Engineer: The target is a bacterial YhcH/YjgK/YiaL family protein, with this sequence: MIVSDLQNSSRIEGLHPLFKALFEYVKANDLLHAELGRIELKGDDLYINNVNPECVASDKQVLEVHRDYIDVHILLEGTETIGWTAIGDVSCEIKPYEKEGDCALYSDTPAVFVTLRPEQFMIVYPEDPHAPVIGEGKIRKLIAKVRI

The starting minibinder is: SREAELRALYAAGKKVLKEGKKKAKENPDDEELKKLAKDFEFAYDNPSISVPEFAKMAEELDKKVKAQ

Modelled complex:
Amino acid sequence: MIVSDLQNSSRIEGLHPLFKALFEYVKANDLLHAELGRIELKGDDLYINNVNPECVASDKQVLEVHRDYIDVHILLEGTETIGWTAIGDVSCEIKPYEKEGDCALYSDTPAVFVTLRPEQFMIVYPEDPHAPVIGEGKIRKLIAKVRI
Amino acid sequence: SREAELRALYAAGKKVLKEGKKKAKENPDDEELKKLAKDFEFAYDNPSISVPEFAKMAEELDKKVKAQ
Repeated sequence: MIVSDLQNSSRIEGLHPLFKALFEYVKANDLLHAELGRIELKGDDLYINNVNPECVASDKQVLEVHRDYIDVHILLEGTETIGWTAIGDVSCEIKPYEKEGDCALYSDTPAVFVTLRPEQFMIVYPEDPHAPVIGEGKIRKLIAKVRI
Repeated sequence: SREAELRALYAAGKKVLKEGKKKAKENPDDEELKKLAKDFEFAYDNPSISVPEFAKMAEELDKKVKAQ
């Protein structure tokens, strides 16, 4: 997993062919004031979900795991805490992996908590179980999906 | 246990989603039903919408489906 900010995204853009296009788009567009919903940058290979969720206490959230996609969580407004644990440490499966949604769920307690401020992001790979939307109040965020 | 309750929630949610998608196809002019089914499918596949919000959306879709 990678935690950084939009000003410094160039450091990590070489890690995937589509990262540069993703971060250039996010920087070039005022997505905080754009419509909510899905933005397709390259069909299902690269898309963004622009969302406005309500945060919850950490003990009310679950870990999600993806296999076909990298998640890039980019905070636009508010404060978000994202829980993380290593894939080797999850054991409390509550939803088995389903190909259609590319998602499995675990109720294990996160080992690490990362707090993002606006213009900060967290990149999570298939080996990075994560529990987003921890905190208080509504936030504005992007969830970018990048096909492996 | 919390784990058992969460498994039951997502199992019930899967059933509601399946029926919601079916009813949306059977009622293509019902824009509210189509939106509820689409939004709940997103929440089912992306728990980045919180667990309590998932549960609320499941209830809303289930009520709409049963009203058909």

Analyst: All structures here, and all verdicts on whether binding rises, falls or holds, come from computation rather than measurement.

Engineer: The first step is Y44K, in the binder's second helix. Y44 lies against target K95 and E98, hydrogen bonding to E98 and, through its own backbone, to K95. What does lysine do?

Analyst: It is expected to reduce affinity, so the starting design remains the baseline. K44 forms a salt bridge with E98, but the tyrosine's packing and hydrogen bonds disappear. An exposed charge pair probably cannot replace a ring seated against that loop.

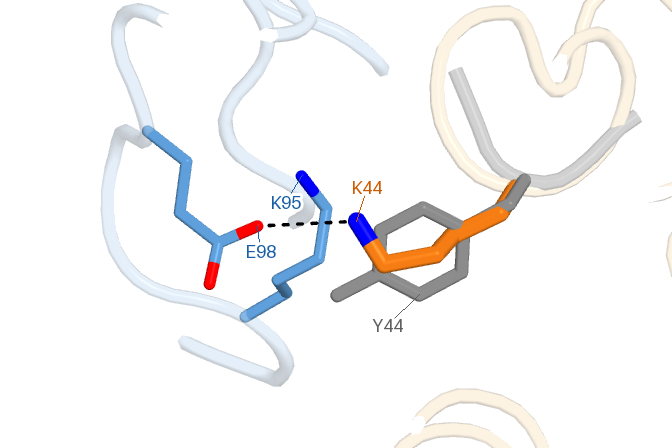
Binder change Y44K beside target K95 and E98, with the old side chain gray, the new one orange and target residues blue. Each close-up shows one of several predicted models, with close polar atoms joined by dashes; the discussion ignores those that don't recur across predictions.

Engineer: Next come S50G, in the loop before the binder's third helix, and V51I, in that helix. S50 touches target V56, while V51 contacts target Q61 and V62, with a backbone hydrogen bond to Q61.

Analyst: Computed binding goes up, and both changes enter the baseline. G50 only grazes the target. I51 rests on K60 and V62 and forms a backbone-to-backbone hydrogen bond with K60, while binder P52 shifts from V56 to K60. Glycine's flexibility may let this segment settle differently, but the two changes cannot be judged separately.

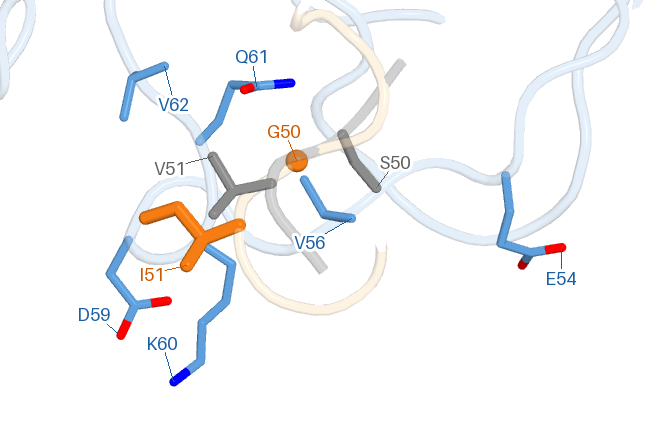
Binder changes S50G and V51I with target E54, V56, D59, K60, Q61 and V62.

Engineer: What about Y44F, which removes just the hydroxyl from the tyrosine touching target K95 and E98?

Analyst: That is predicted to impair binding, and Y44 stays. Phenylalanine still leans on K95, but loses contact with E98 and the backbone hydrogen bond to K95. The hydroxyl likely ties the ring to E98 and helps position the whole residue.

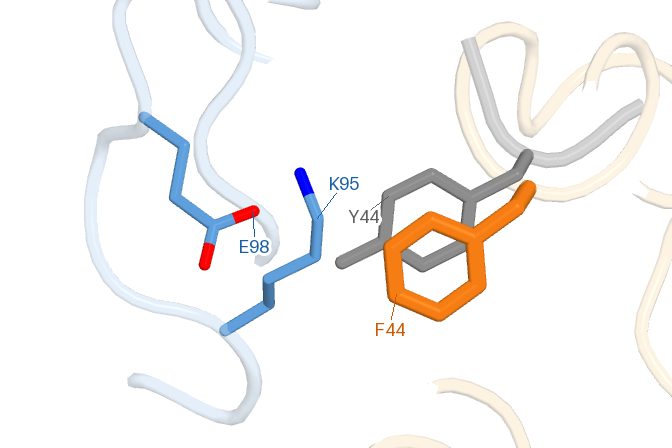
Binder change Y44F with target K95 and E98.

Engineer: A55V alters a residue in the binder's third helix that has no lasting target contact. Does it matter?

Analyst: Computed binding is about the same, and the baseline keeps alanine. Valine makes no steady contact either, so its extra bulk apparently has nothing on the target to meet.

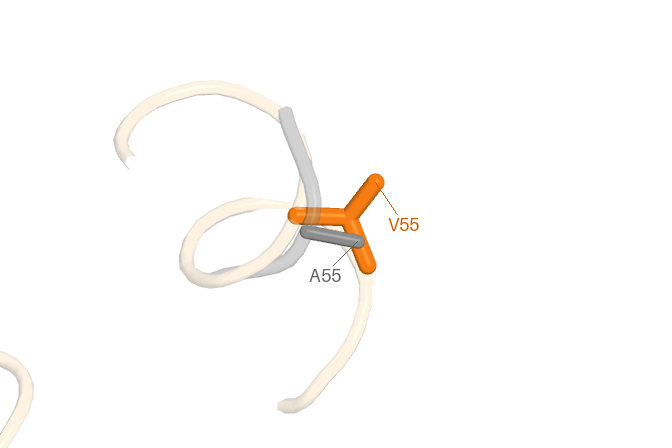
Binder change A55V, with no target residue near enough to draw.

Engineer: In the binder's first helix, Y10 sits against target I94 and L105. How does Y10S fare?

Analyst: It is expected to reduce affinity sharply and is dropped. Serine only brushes I94 and K95 and no longer reaches L105. A small polar side chain probably leaves uncovered the hydrophobic patch that the ring was burying.

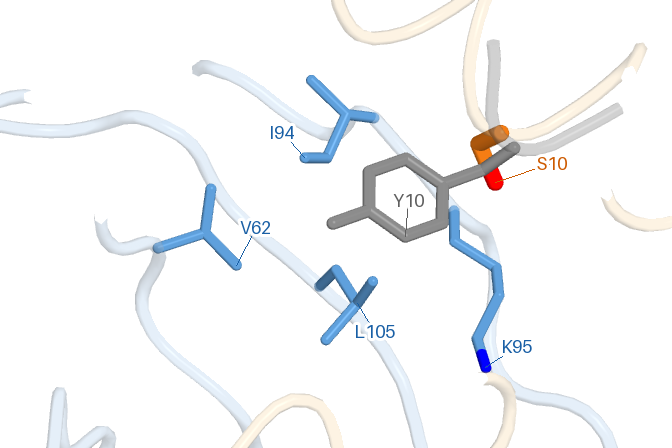
Binder change Y10S with target V62, I94, K95 and L105.

Engineer: This step combines L6N and I51V. Binder L6, in the first helix, touches target I94. Binder I51 touches target K60 and V62 and shares a backbone hydrogen bond with K60.

Analyst: Computed binding goes down, so neither is kept. N6 still meets I94 and adds a hydrogen bond to target S107. V51 retains its K60 contacts but loses V62. A polar amide beside I94 may be costly, as may the thinner packing, and this step cannot separate them.

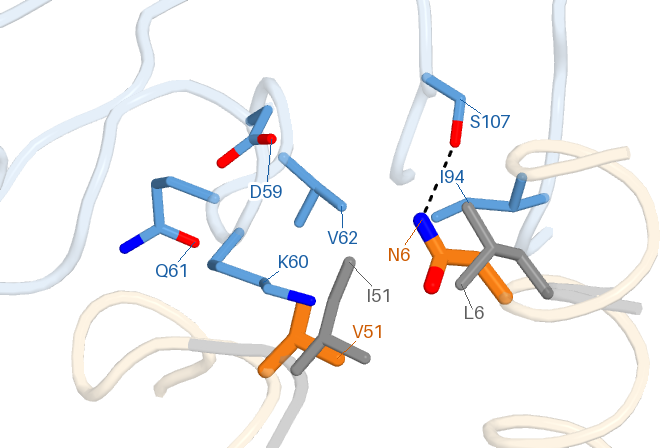
Binder changes L6N and I51V with target D59, K60, Q61, V62, I94 and S107.

Engineer: And Y44H together with G50A? Binder Y44 holds target K95 and E98, whereas G50 only skims target V56, K60 and Q61.

Analyst: The pair is predicted to impair binding, leaving the baseline as it is. H44 hardly reaches E98, A50 has no steady contact, and binder I51 lets go of K60. Histidine may be too short to stand in for tyrosine, and alanine may restrict the loop. Either could be responsible.

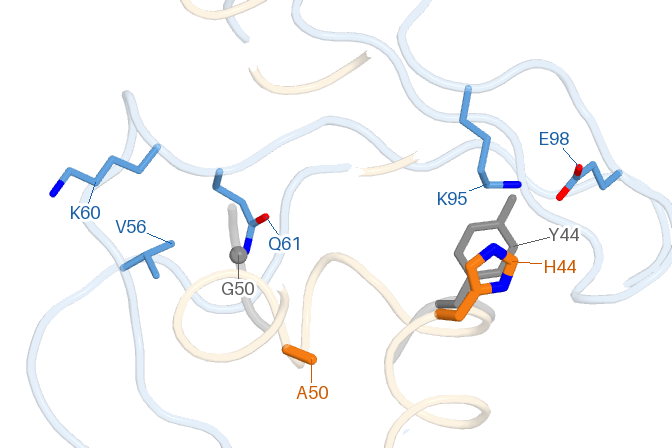
Binder changes Y44H and G50A with target V56, K60, Q61, K95 and E98.

Engineer: I51Y puts an aromatic ring where the binder's isoleucine meets target K60 and V62. What follows?

Analyst: Affinity is expected to fall, and isoleucine stays. Y51 touches K60 and hydrogen bonds to its backbone, but the backbone-to-backbone bond and the V62 contact are gone. Binder P52 also leaves K60, and Y44 loses its bond to K95. The ring seems too bulky to sit here without disturbing the fit.

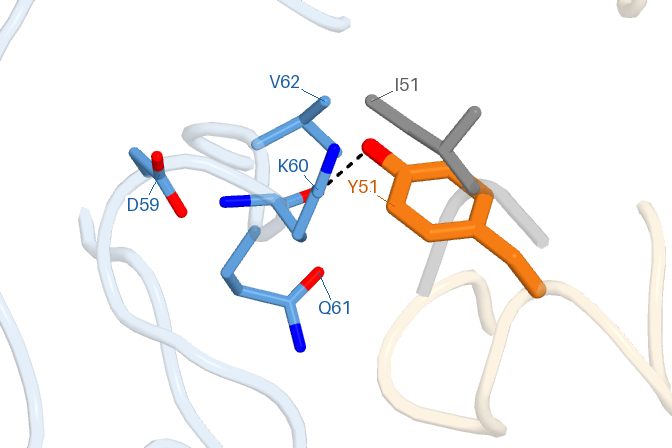
Binder change I51Y with target D59, K60, Q61 and V62.

Engineer: Now P47M, in the loop after the binder's second helix. In the baseline, that proline rests on target E64, C103 and L105.

Analyst: This change is predicted to improve binding and joins the baseline. M47 gives up C103 but keeps E64 and L105, reaches Q61, V62 and P132, and makes a backbone hydrogen bond to E64. Binder I49 and I51 also engage Q61. The long, flexible side chain probably fills space that proline cannot, and unlike proline, methionine has a backbone NH available to donate.

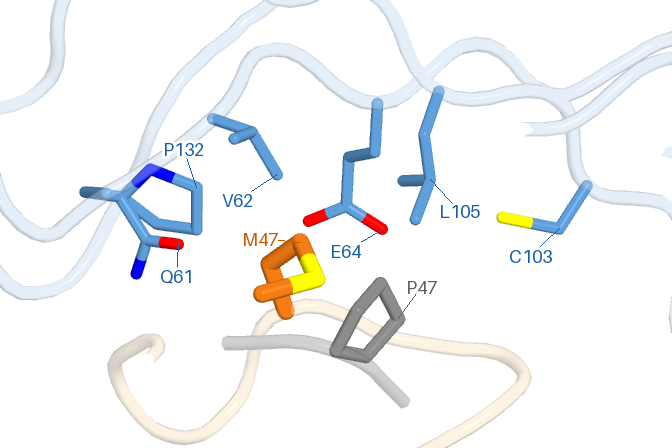
Binder change P47M with target Q61, V62, E64, C103, L105 and P132.

Engineer: K14D reverses a charge on the binder's first helix, where lysine lies against target E98 in a salt bridge. What is the result?

Analyst: Computed binding drops, so K14 is retained. Aspartate places a negative charge near E98, and binder Y44 loses its hold on E98 and its backbone bond to K95. Repulsion plausibly unsettles the neighbouring tyrosine site as well as removing the salt bridge.

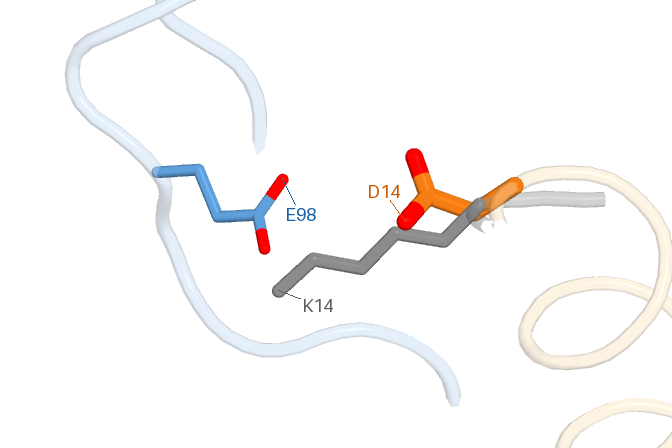
Binder change K14D with target E98.

Engineer: What about K21E with E41Q? Binder K21, in the first helix, forms a salt bridge with target E100, while binder E41, in the second, puts a like charge near it.

Analyst: Together they are expected to reduce affinity and are not carried forward. Neither new residue keeps steady target contact. Binder N46 also loses a hydrogen bond to target K145, and M47 slips from Q61 and P132. Losing the salt bridge may outweigh any relief from repulsion, though E41Q alone is untested.

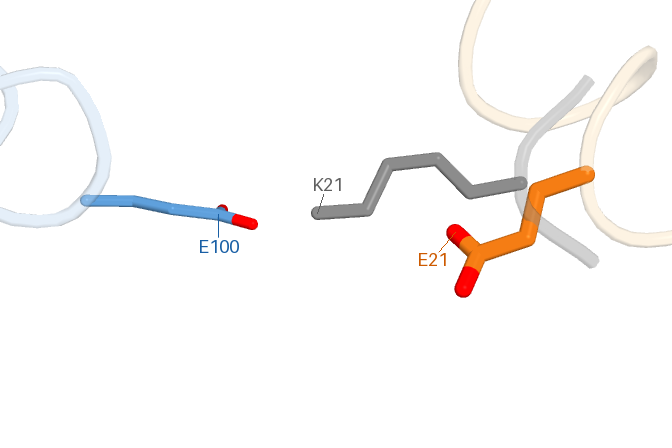
Binder change K21E with target E100.

Engineer: The next step pairs S1G with I49V. S1, at the binder's tip, has no lasting target contact, and loop residue I49 hydrogen bonds through its backbone to target Q61.

Analyst: Predicted binding is essentially unchanged, and the baseline stands. G1 stays clear of the target and V49 keeps the Q61 bond, as makes sense for a backbone interaction. Binder R2 gains a bond to the backbone of target S107, and binder F42 touches target V51, without evident benefit.

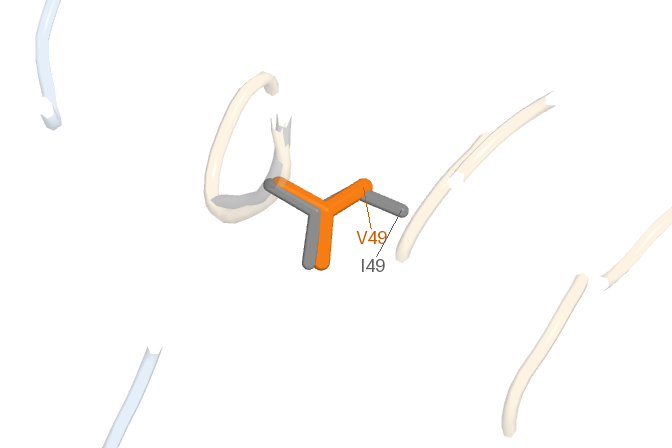
Binder change I49V, with no target residue close enough to appear.

Engineer: Here is I51V alone, with M47 now present. Binder I51 contacts target K60, Q61 and V62 and has its backbone bond to K60.

Analyst: It is expected to enhance affinity and becomes part of the baseline. Valine preserves all those contacts, while binder L6 regains V62 and R2 bonds to the backbone of S107. The smaller side chain may let the first helix settle closer. This hints that L6N caused the earlier paired setback, although that background still had P47.

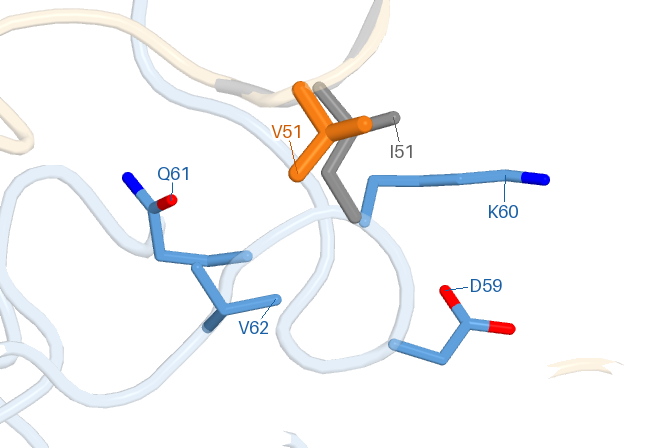
Binder change I51V with target D59, K60, Q61 and V62.

Engineer: Binder L6 now touches both target V62 and I94. How does L6W do?

Analyst: Computed binding goes down, and leucine remains. Tryptophan keeps those partners and extends to K60 and S107, but binder V51 loses its packing against Q61 and V62. The large ring probably crowds its neighbour, so a wider reach need not mean a better fit.

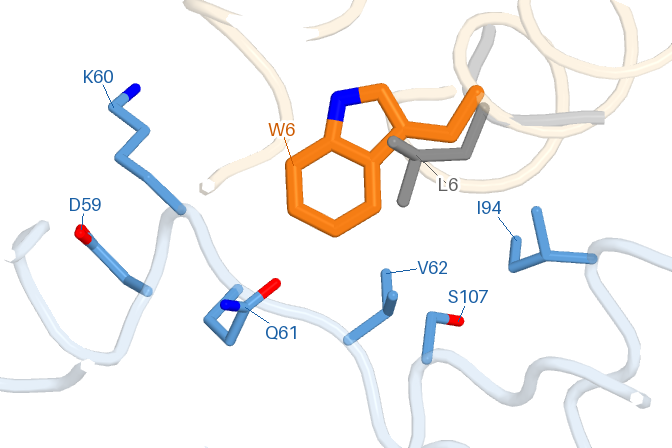
Binder change L6W with target D59, K60, Q61, V62, I94 and S107.

Engineer: Y44G removes the binder side chain that lies on target K95 and E98 and hydrogen bonds to E98. What happens?

Analyst: It is predicted to impair binding severely and is discarded. Glycine makes only glancing contact with K95, C103 and L105. Binder D45 gains a salt bridge with K95, but M47 loses its E64 hydrogen bond and V51 leaves V62. The tyrosine seems to steady the wider interface, and glycine may also weaken the helix.

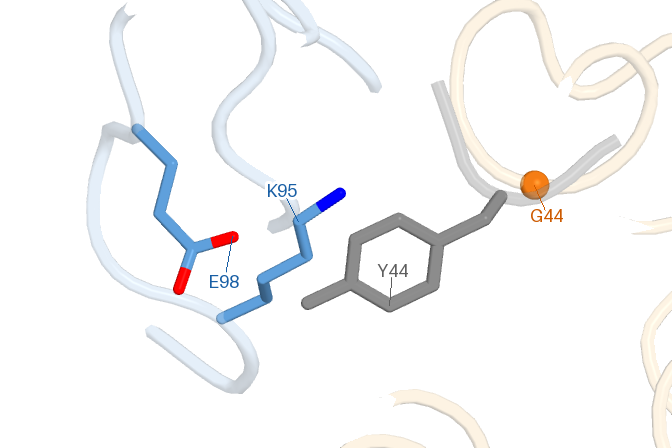
Binder change Y44G with target K95 and E98.

Engineer: And R7K, in the binder's first helix, where arginine leans on target I94?

Analyst: Computed binding holds about level, so the baseline keeps R7. Lysine touches I94 too, presumably because both side chains offer a long hydrocarbon stem.

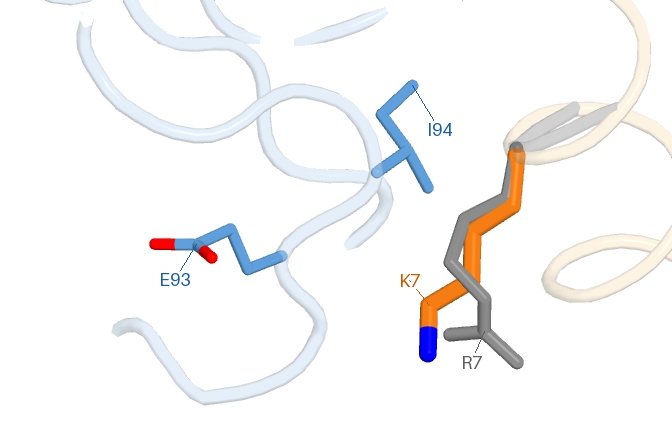
Binder change R7K with target E93 and I94.

Engineer: Which design comes out best, and what does this target want?

Analyst: The best carries S50G and P47M, with position 51 back at valine. Its interface is confidently modelled, and it is predicted to bind far better than the start: SREAELRALYAAGKKVLKEGKKKAKENPDDEELKKLAKDFEFAYDNMSIGVPEFAKMAEELDKKVKAQ

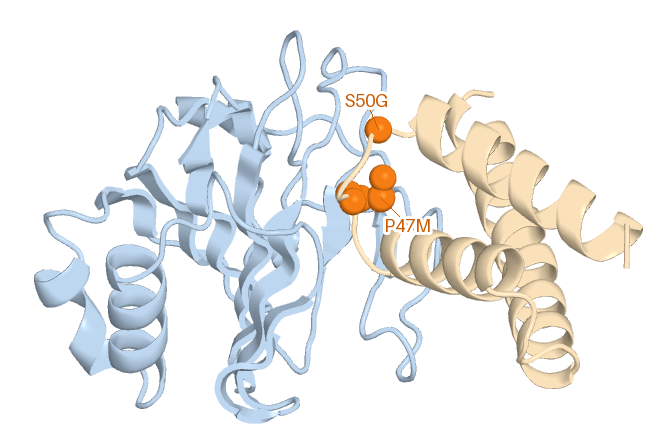
The whole final complex, with the target pale blue, the binder pale orange and side chains that differ from the start as orange spheres.

Analyst: The predictions favor tyrosines at binder positions 10 and 44, the former covering target I94 and L105, the latter offering a ring to K95 and a hydroxyl to E98. Methionine suits position 47, spreading across target V62, E64, L105 and P132. Around target V62, moderate hydrophobic side chains do best, with leucine at 6 and valine at 51. Glycine at 50 appears compatible with the backbone pairing to target K60, though it is never tested alone.

They also favor lysine at 14, facing target E98, and probably at 21, facing E100. Positions 1, 7, 49 and 55 tolerate the modest changes tried. The things to avoid are tiny residues in place of either tyrosine, bulky aromatics at 6 or 51, and negative charge facing the target's acidic E98–E100 stretch.